# Reshaping a minibinder against a Bug family substrate-binding protein

Let's begin with a tryptophan, the only one in our target sequence. It sits in a loop, at a site that also takes in helices and strands. The target is a Bug family tripartite tricarboxylate transporter substrate-binding protein from Pseudomonadota.

Here is the target: MTQTPNTLRRALTMAALAVLGLGTTLASHAQAWPTKPIRIVVGFAPGGTTDVLARLMAQNLTDTLGQTVVIDNKPGASGNIAAAEVARAAPDGYTFLIAPTSVETA

And here is the 70-residue starting binder: GPPPPGPYDPRLFGPPTPDREKFVAKLRKVKPKLPPHFLEIAAGPLEKMSEADKEKFVAALEKARDKYLQ

Modelled complex:
């Protein structure tokens, strides 16, 4: 005939939905970044072509990410001053580097 | 003598970590459309940045690149 007891299937279905609900809630926690302004350290002088491009990119990043992206110019030593600044920064995804490549600056 | 240190210098940052290498690889996808001197290296250790957040940053950077470098 048509039916076997459904109690186990309903219990398993309700348990599966509860597990999925709990998992969904935990996954929602993971999307908090960014929660504060982001700093991009730029290894070029203010006002130059790379700085203008960095500022334009920062504007679009701010619009897309929902937090202010700030440009911090640290020119000098072929980008090493900027790199040293970033090397000291917290490893939390709020400080990034735009600087000359490491290959050739001489 | 050796060339001057660039933006990423292992003497400043230490050897690359697996998390940094993965992130740099994602940034490299953006880099081919940028001027050679524009983007070099992410910050030091990124242990507190999830893979989803790294992907979010790279996607946002690609959008910015496409709007302003065309």
């Amino acid at each position: 005939m048509t039916q076997t007891p459904n109690t186990l299937r309903r219990a398993l279905t309700m348990a599966a939905l509860a597990v999925l609900g709990l998992g969904t809630t935990l996954a929602s926690h993971a999307q908090a970044w960014p929660t504060k302004p982001i700093r991009i350290v730029v290894g070029f002088a203010p006002g130059g072509t790379t700085d203008v491009l960095a500022r334009l990119m920062a504007q679009n990043l701010t619009d897309t990410l929902g937090q202010t992206v700030v440009i911090d110019n640290k020119p000098g030593a072929s980008g090493n001053i900027a790199a040293a600044e970033v090397a000291r920064a917290a490893p939390d995804g709020y400080t990034f580097l735009i600087a000359p490549t490491s290959v050739e600056t001489a | 003598g050796p060339p001057p240190p660039g933006p990423y210098d292992p003497r400043l940052f230490g050897p690359p970590t697996p998390d940094r290498e993965k992130f740099v690889a994602k940034l490299r996808k953006v880099k081919p459309k940028l001027p050679p001197h524009f983007l070099e290296i992410a910050a030091g250790p990124l242990e507190k940045m999830s893979e989803a957040d790294k992907e979010k940053f790279v996607a946002a950077l690609e959008k910015a690149r496409d709007k302003y470098l065309q």

Every structure and binding outcome you'll hear about was computed, not measured. In each round, a script made changes to the running best. The changed residues always belong to the binder, and the residues they touch belong to the target.

## Round 1: L12F and F38L

Both changes fell in loops. Leu12 grazed the target's Ala84 and Ala87, while Phe38 rested on Leu53.

Per the model, the pair probably left affinity about the same, so we kept the starting design. Phe12 settled against Asn80, Ala83 and Ala84, while Leu38 only brushed Ala99, Pro100 and Thr101. A gain and a loss may have cancelled.

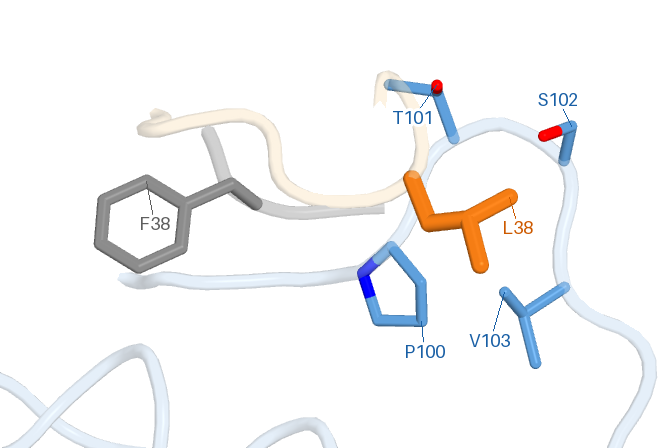
F38L near target Pro100, Thr101 and Ser102, with the old binder overlaid on the new pose, the old side chain gray, the new one orange and the target blue. Dashes in these pictures mark polar contacts in a single prediction; a bond that most other predictions lack is treated as absent in the text.

## Round 2: P7I, P45F and D53E

Two loop prolines, Pro7 and Pro45, touched the target's Ala99 and Pro91, respectively. Asp53, in the binder's second helix, lay against our tryptophan, Trp33.

The binder bearing these changes was predicted to engage far less tightly than the running best. The model could not place it reliably. Losing two prolines may have loosened the loops.

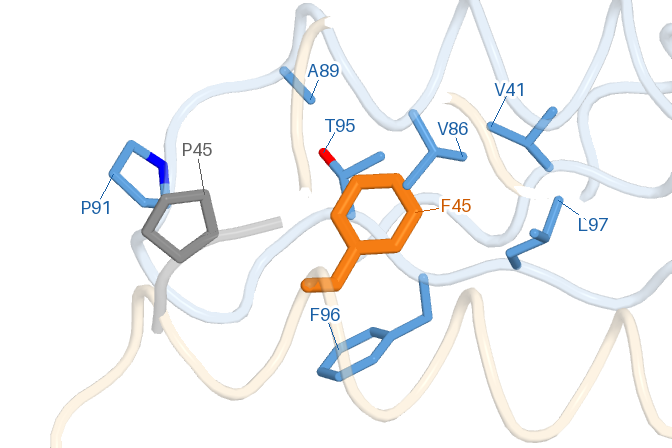
P45F overlaid on the earlier pose, near target Val86, Pro91 and Phe96.

## Round 3: D53E and A64E

Along the second helix, Asp53 touched the target's Trp33, and Ala64 touched Met57 and Asn60.

We looked at two glutamates here, and the predicted call was reduced binding. Both kept their partners, and Glu64 even added a hydrogen bond to Asn60. The contacts don't explain the loss, though crowding charge against greasy neighbors could be costly.

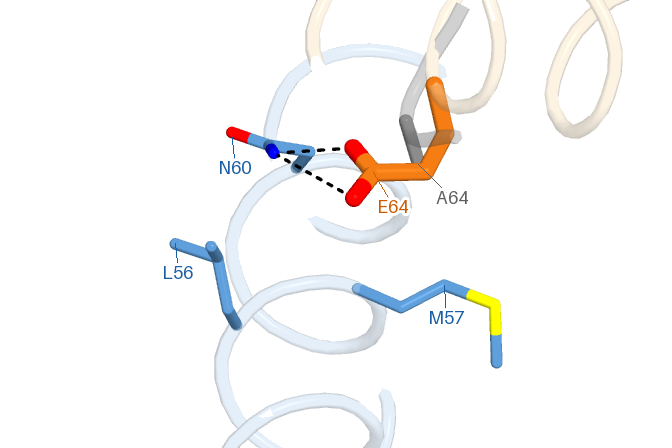
A64E beside target Leu56, Met57 and Asn60.

## Round 4: G6T and I41L

Gly6, in a loop, skimmed the target's Ser102. Ile41, in the binder's strand, skimmed Leu97.

Per the model, affinity probably hardly moved, and neither change was kept. Thr6 leaned on Ser102 and Leu41 on Ile98, but closer contact brought no evident benefit.

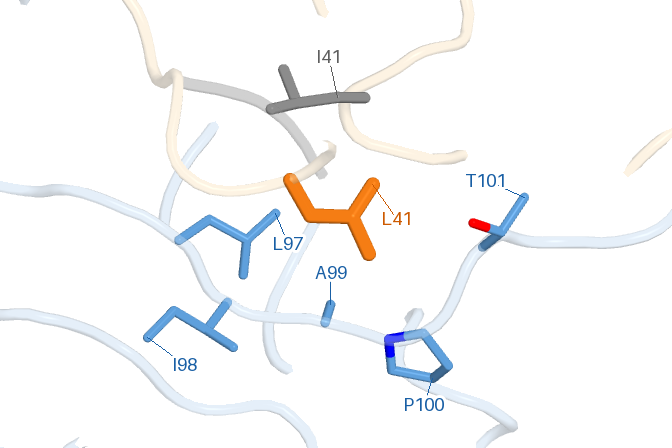
I41L beside target Leu97, Ile98 and Ala99.

## Round 5: F38L, K56E and L61V

Phe38 touched the target's Leu53. In the second helix, Lys56 lay against Trp33 and Leu65 and hydrogen-bonded to the Trp33 backbone, while the binder's Leu61 met the target's Met57 and Leu61.

This binder was expected to hold far more weakly than the running best, and it had no dependable pose. F38L had been tolerated in round 1, so suspicion falls on the charge reversal or on valine, which is shorter and less comfortable in helices.

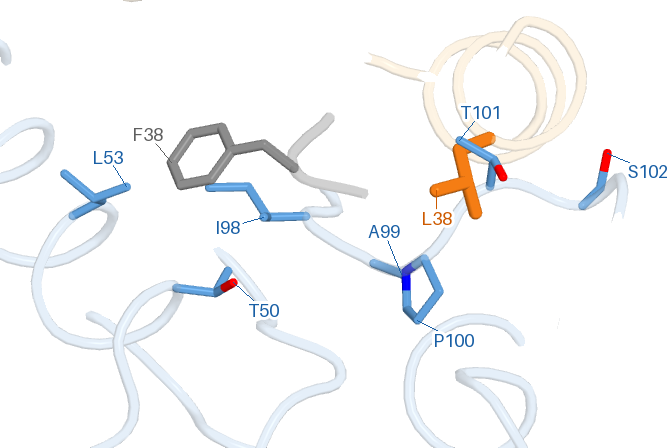
F38L overlaid on the earlier pose, near target Leu53, Ile98 and Thr101.

## Round 6: L46I and F57H

Leu46, in a loop, brushed the target's Pro91. Phe57, in the second helix, nestled among Trp33, Leu61 and Phe96.

The predicted call was sharply reduced binding, with no trustworthy placement. Smaller, more polar histidine probably suited that hydrophobic cluster poorly, although L46I may have contributed.

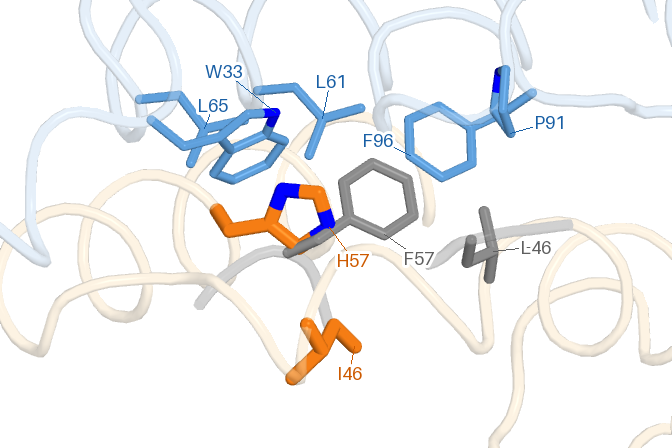
F57H and L46I overlaid on the earlier pose, with target Trp33, Leu61, Pro91 and Phe96.

## Round 7: A60L and A64L

These alanines faced a target helix, Ala60 at Thr64 and Leu65, and Ala64 at Met57 and Asn60.

Per the model, the two leucines probably lowered affinity greatly. No convincing complex emerged. Closely packed helices may simply leave no room for them.

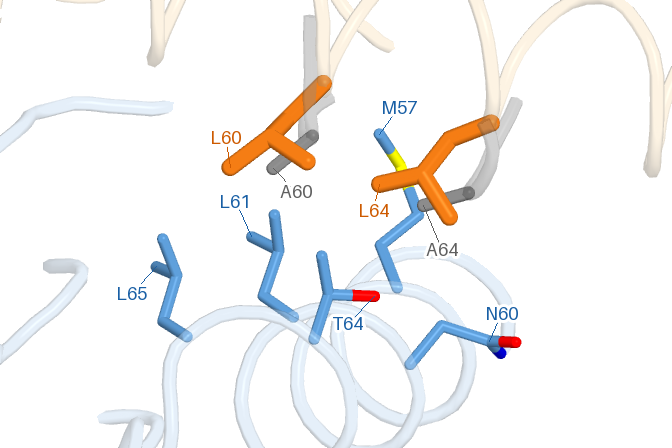
A60L and A64L facing target Met57, Asn60, Thr64 and Leu65.

## Round 8: L12I, P35E and K56M

Leu12 grazed the target's Ala84 and Ala87, and Pro35, in a loop, had no lasting partner. Lys56 touched Trp33 and Leu65, with its hydrogen bond to the Trp33 backbone.

The modelled binder engaged about as tightly as the running best, which stayed in place. Ile12 reached Asn80, Ala83 and Ala84, and Glu35 stayed free. Met56 lost the hydrogen bond but kept both neighbors, suggesting that lysine's long carbon chain matters more here than its charged tip.

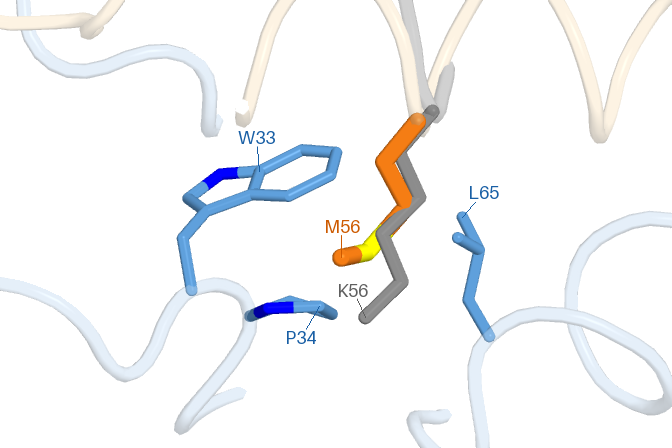
K56M beside target Trp33, Pro34 and Leu65.

## Round 9: K56E and A64L

Again we start from Lys56 on the target's Trp33 and Leu65, and Ala64 on Met57 and Asn60.

The predicted call was a large loss of binding, and the pose was uncertain. Each change had already appeared in a steep decline, so either a misplaced negative charge or excess bulk could be responsible.

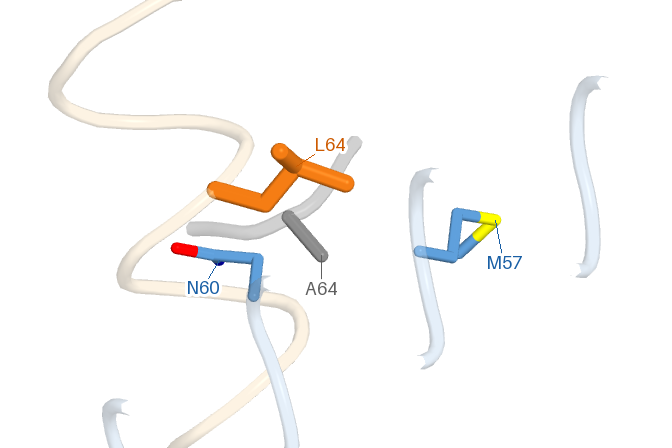
A64L overlaid on the earlier pose, beside target Met57 and Asn60.

## Round 10: E40A and A60Q

Glu40, in the strand, rested on the target's Thr101. Ala60 sat against Thr64 and Leu65.

Per the model, these changes probably lowered affinity, leaving no reliable pose to inspect. Glutamine may have crowded the helices, or alanine may have weakened the strand.

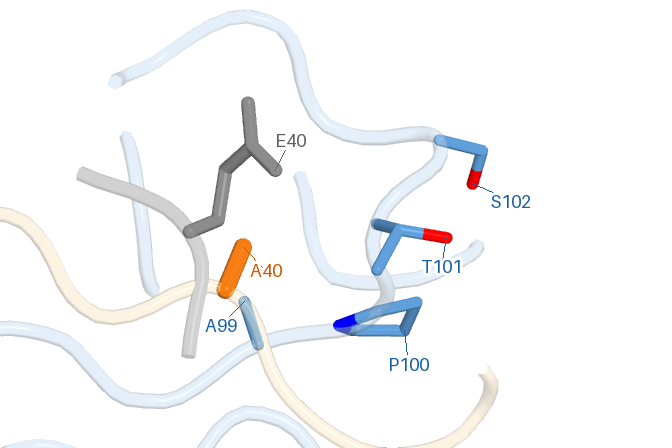
E40A near target Ala99, Pro100 and Thr101.

## Round 11: K31M and A42T

Lys31, in the first helix, just reached the target's Thr101. Ala42, in the strand, had no consistent contact.

The binder bearing this pair was predicted to engage far more tightly, and it became the running best. Met31 had no stable partner, but Thr42 lay against Leu97 and joined it through a backbone hydrogen bond. Binder Phe38 left Leu53 and made a backbone bond with Thr101. Threonine favors strands, so it plausibly steadied the pairing with the target's strand, though it was never tried alone.

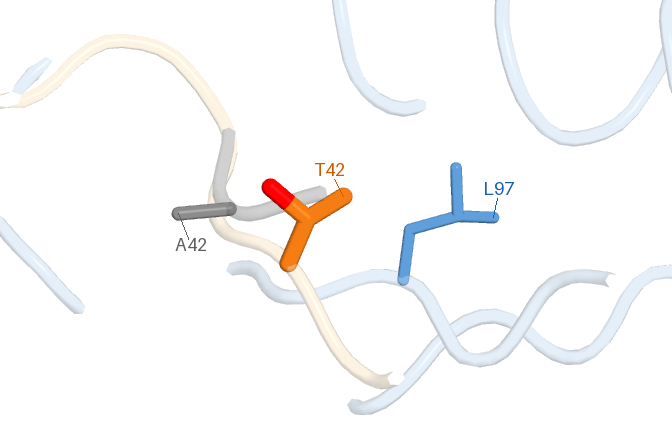
A42T beside target Leu97.

## Round 12: F38R and I41P

Phe38 now shared that backbone bond with the target's Thr101, and Ile41 rested on Ile98.

The predicted call was much weaker binding. Arg38 kept its bond, but Pro41 only grazed Leu97 and Ile98, and binder Gly44 lost its backbone bond to Thr95. Proline lacks an amide hydrogen and distorts strands, making it the likelier cause.

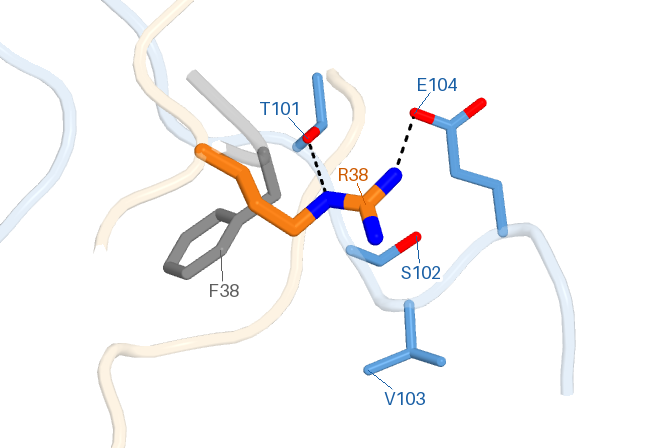
F38R near target Thr101, Ser102 and Glu104.

## Round 13: F38M, E47M and Y68F

Phe38 and Glu47, both in loops, made backbone bonds to the target's Thr101 and Pro91, respectively. Tyr68, in the second helix, lay on Leu53 and Leu56.

Per the model, affinity probably fell steeply. With no credible pose, the contacts offer no explanation.

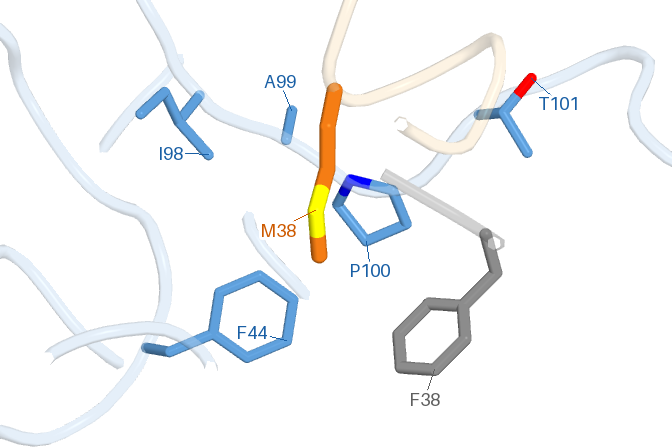
F38M overlaid on the earlier pose, near target Phe44, Ile98 and Thr101.

## Round 14: M49F and R65E

Met49, in a loop, touched the target's Trp33 and Gly93. Arg65, in the second helix, brushed Met57.

This binder was expected to engage less tightly than the running best. Phe49 added Asp92 and Phe96 as neighbors, but Glu65 lost touch, and binder Lys67 lost a salt bridge to target Asp63. The charge reversal may have outweighed the extra packing.

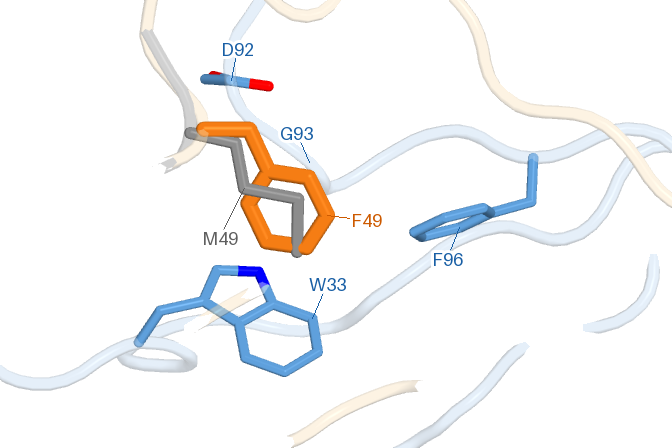
M49F among target Trp33, Asp92, Gly93 and Phe96.

## Round 15: F38R, D53N and Y68I

Phe38 had its backbone bond to the target's Thr101, Asp53 touched Trp33, and Tyr68 covered Leu53 and Leu56.

The predicted call was enhanced binding, and all three changes were carried forward. Arg38 and Asn53 kept their partners, while Ile68 added Met57. Better hydrophobic fit, or one less charge beside Trp33, may have helped, even though the salt bridge to Asp63 disappeared. Arginine's presence here also strengthens the case against proline in round 12.

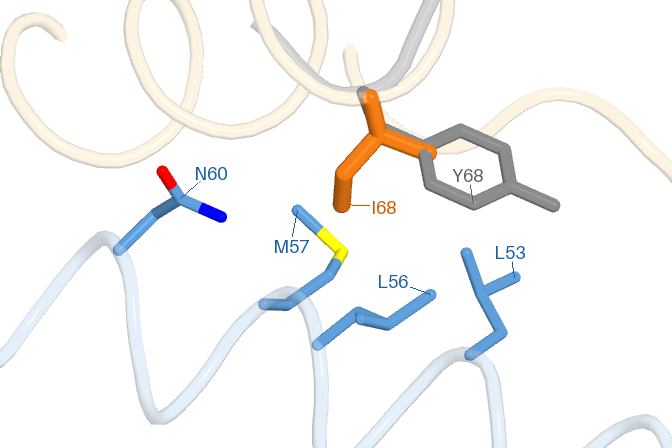
Y68I among target Leu53, Leu56 and Met57.

## Round 16: K63L and K67Q

In the second helix, Lys63 skimmed the target's Thr64, and Lys67 rested on Asn60.

Per the model, the pair probably boosted affinity, giving a new running best. Leu63 and Gln67 only grazed those same partners, so their contacts don't account for it. Binder Leu27 did gain contact with Phe96, hinting at an indirect effect.

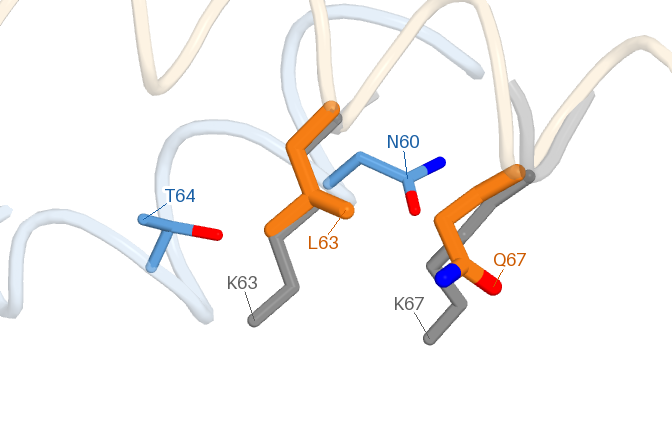
K67Q and K63L near target Asn60 and Thr64.

## Round 17: Y8D, K48I and F57L

In the loops, Tyr8 lay on the target's Leu97 and Ala99, while Lys48 touched Pro91 and Asp92, with a backbone bond to Pro91. Phe57 contacted Trp33, Leu61, Leu65 and Phe96.

The modelled binder held far less tightly than the running best. Asp8 lost contact, Ile48 merely brushed Pro91, and Leu57 kept only Trp33 and Phe96. Binder Pro5 and Gly6 lost contacts too. Several anchors probably weakened at once.

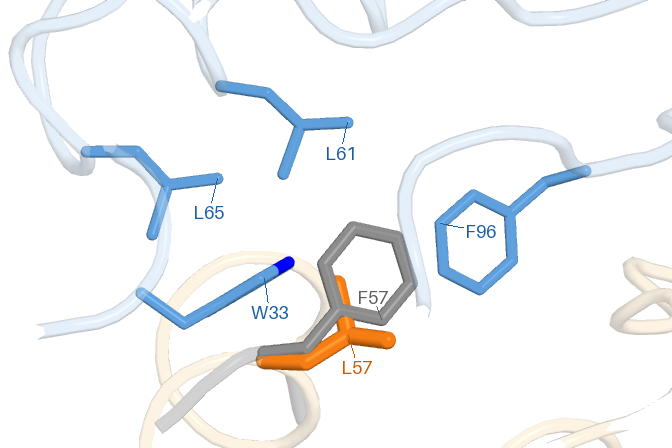
F57L among target Trp33, Leu61, Leu65 and Phe96.

## Round 18: P7Y and P10A

In the binder's opening loop, Pro7 touched the target's Ser102, and Pro10 had no regular partner.

The predicted call was reduced binding. Neither new residue held on to the target. Binder Pro2 and Pro3 gained contacts, but Pro5 left Phe44 and Pro100, and Gly6 lost its backbone bond to Ser78. The replaced prolines had probably helped set the loop's shape.

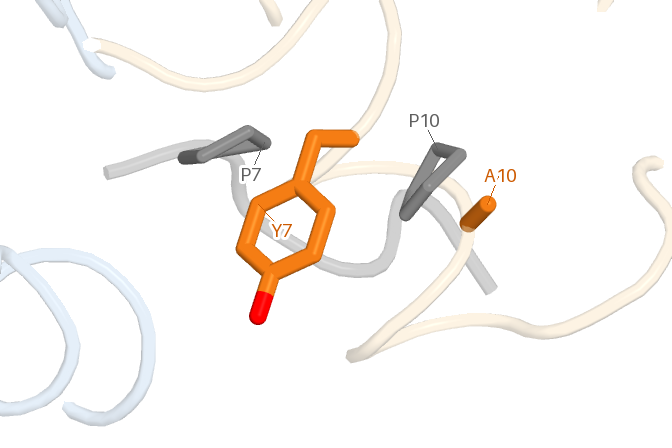
P7Y and P10A, with the old binder overlaid on the new pose and no target residue close enough to draw.

## What this target wants

The best design came from round 16 and carried K31M, F38R, A42T, D53N, K63L, K67Q and Y68I. Its interface was confidently modelled, and its predicted binding was far stronger than the starting design's.

Here is its sequence: GPPPPGPYDPRLFGPPTPDREKFVAKLRKVMPKLPPHRLEITAGPLEKMSEANKEKFVAALELARDQILQ

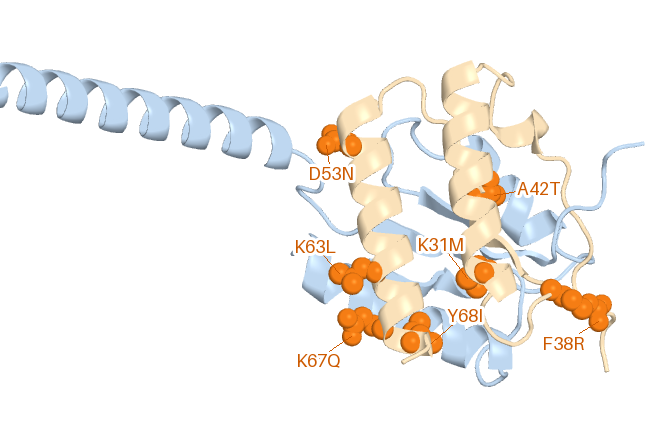
The final complex, with the target pale blue, the binder pale orange and the changed side chains as orange spheres.

So what did the predictions favor? Changes always came in groups, so these preferences are inferences. First came a binder strand and flanking loops paired by backbone bonds along the target's Thr95, Leu97, Ala99 and Thr101. That suited threonine at binder position 42 and a hydrophobic residue at 41, with no proline there.

Around the target's Trp33, the predictions favored binder Phe57 filling the hydrophobic cluster, a long lysine or methionine at 56, and neutral asparagine at 53. Against the target's helix, they favored small alanines at binder positions 60 and 64, leucine at 61 and isoleucine at 68, with uncharged residues at 63 and 67. The binder's opening loop did best with its prolines intact and Tyr8 resting on target Leu97 and Ala99.

They disfavored glutamate at binder positions 53, 56 and 64, extra bulk between the helices, and anything smaller at 57. Added contacts alone were no guarantee of better predicted binding.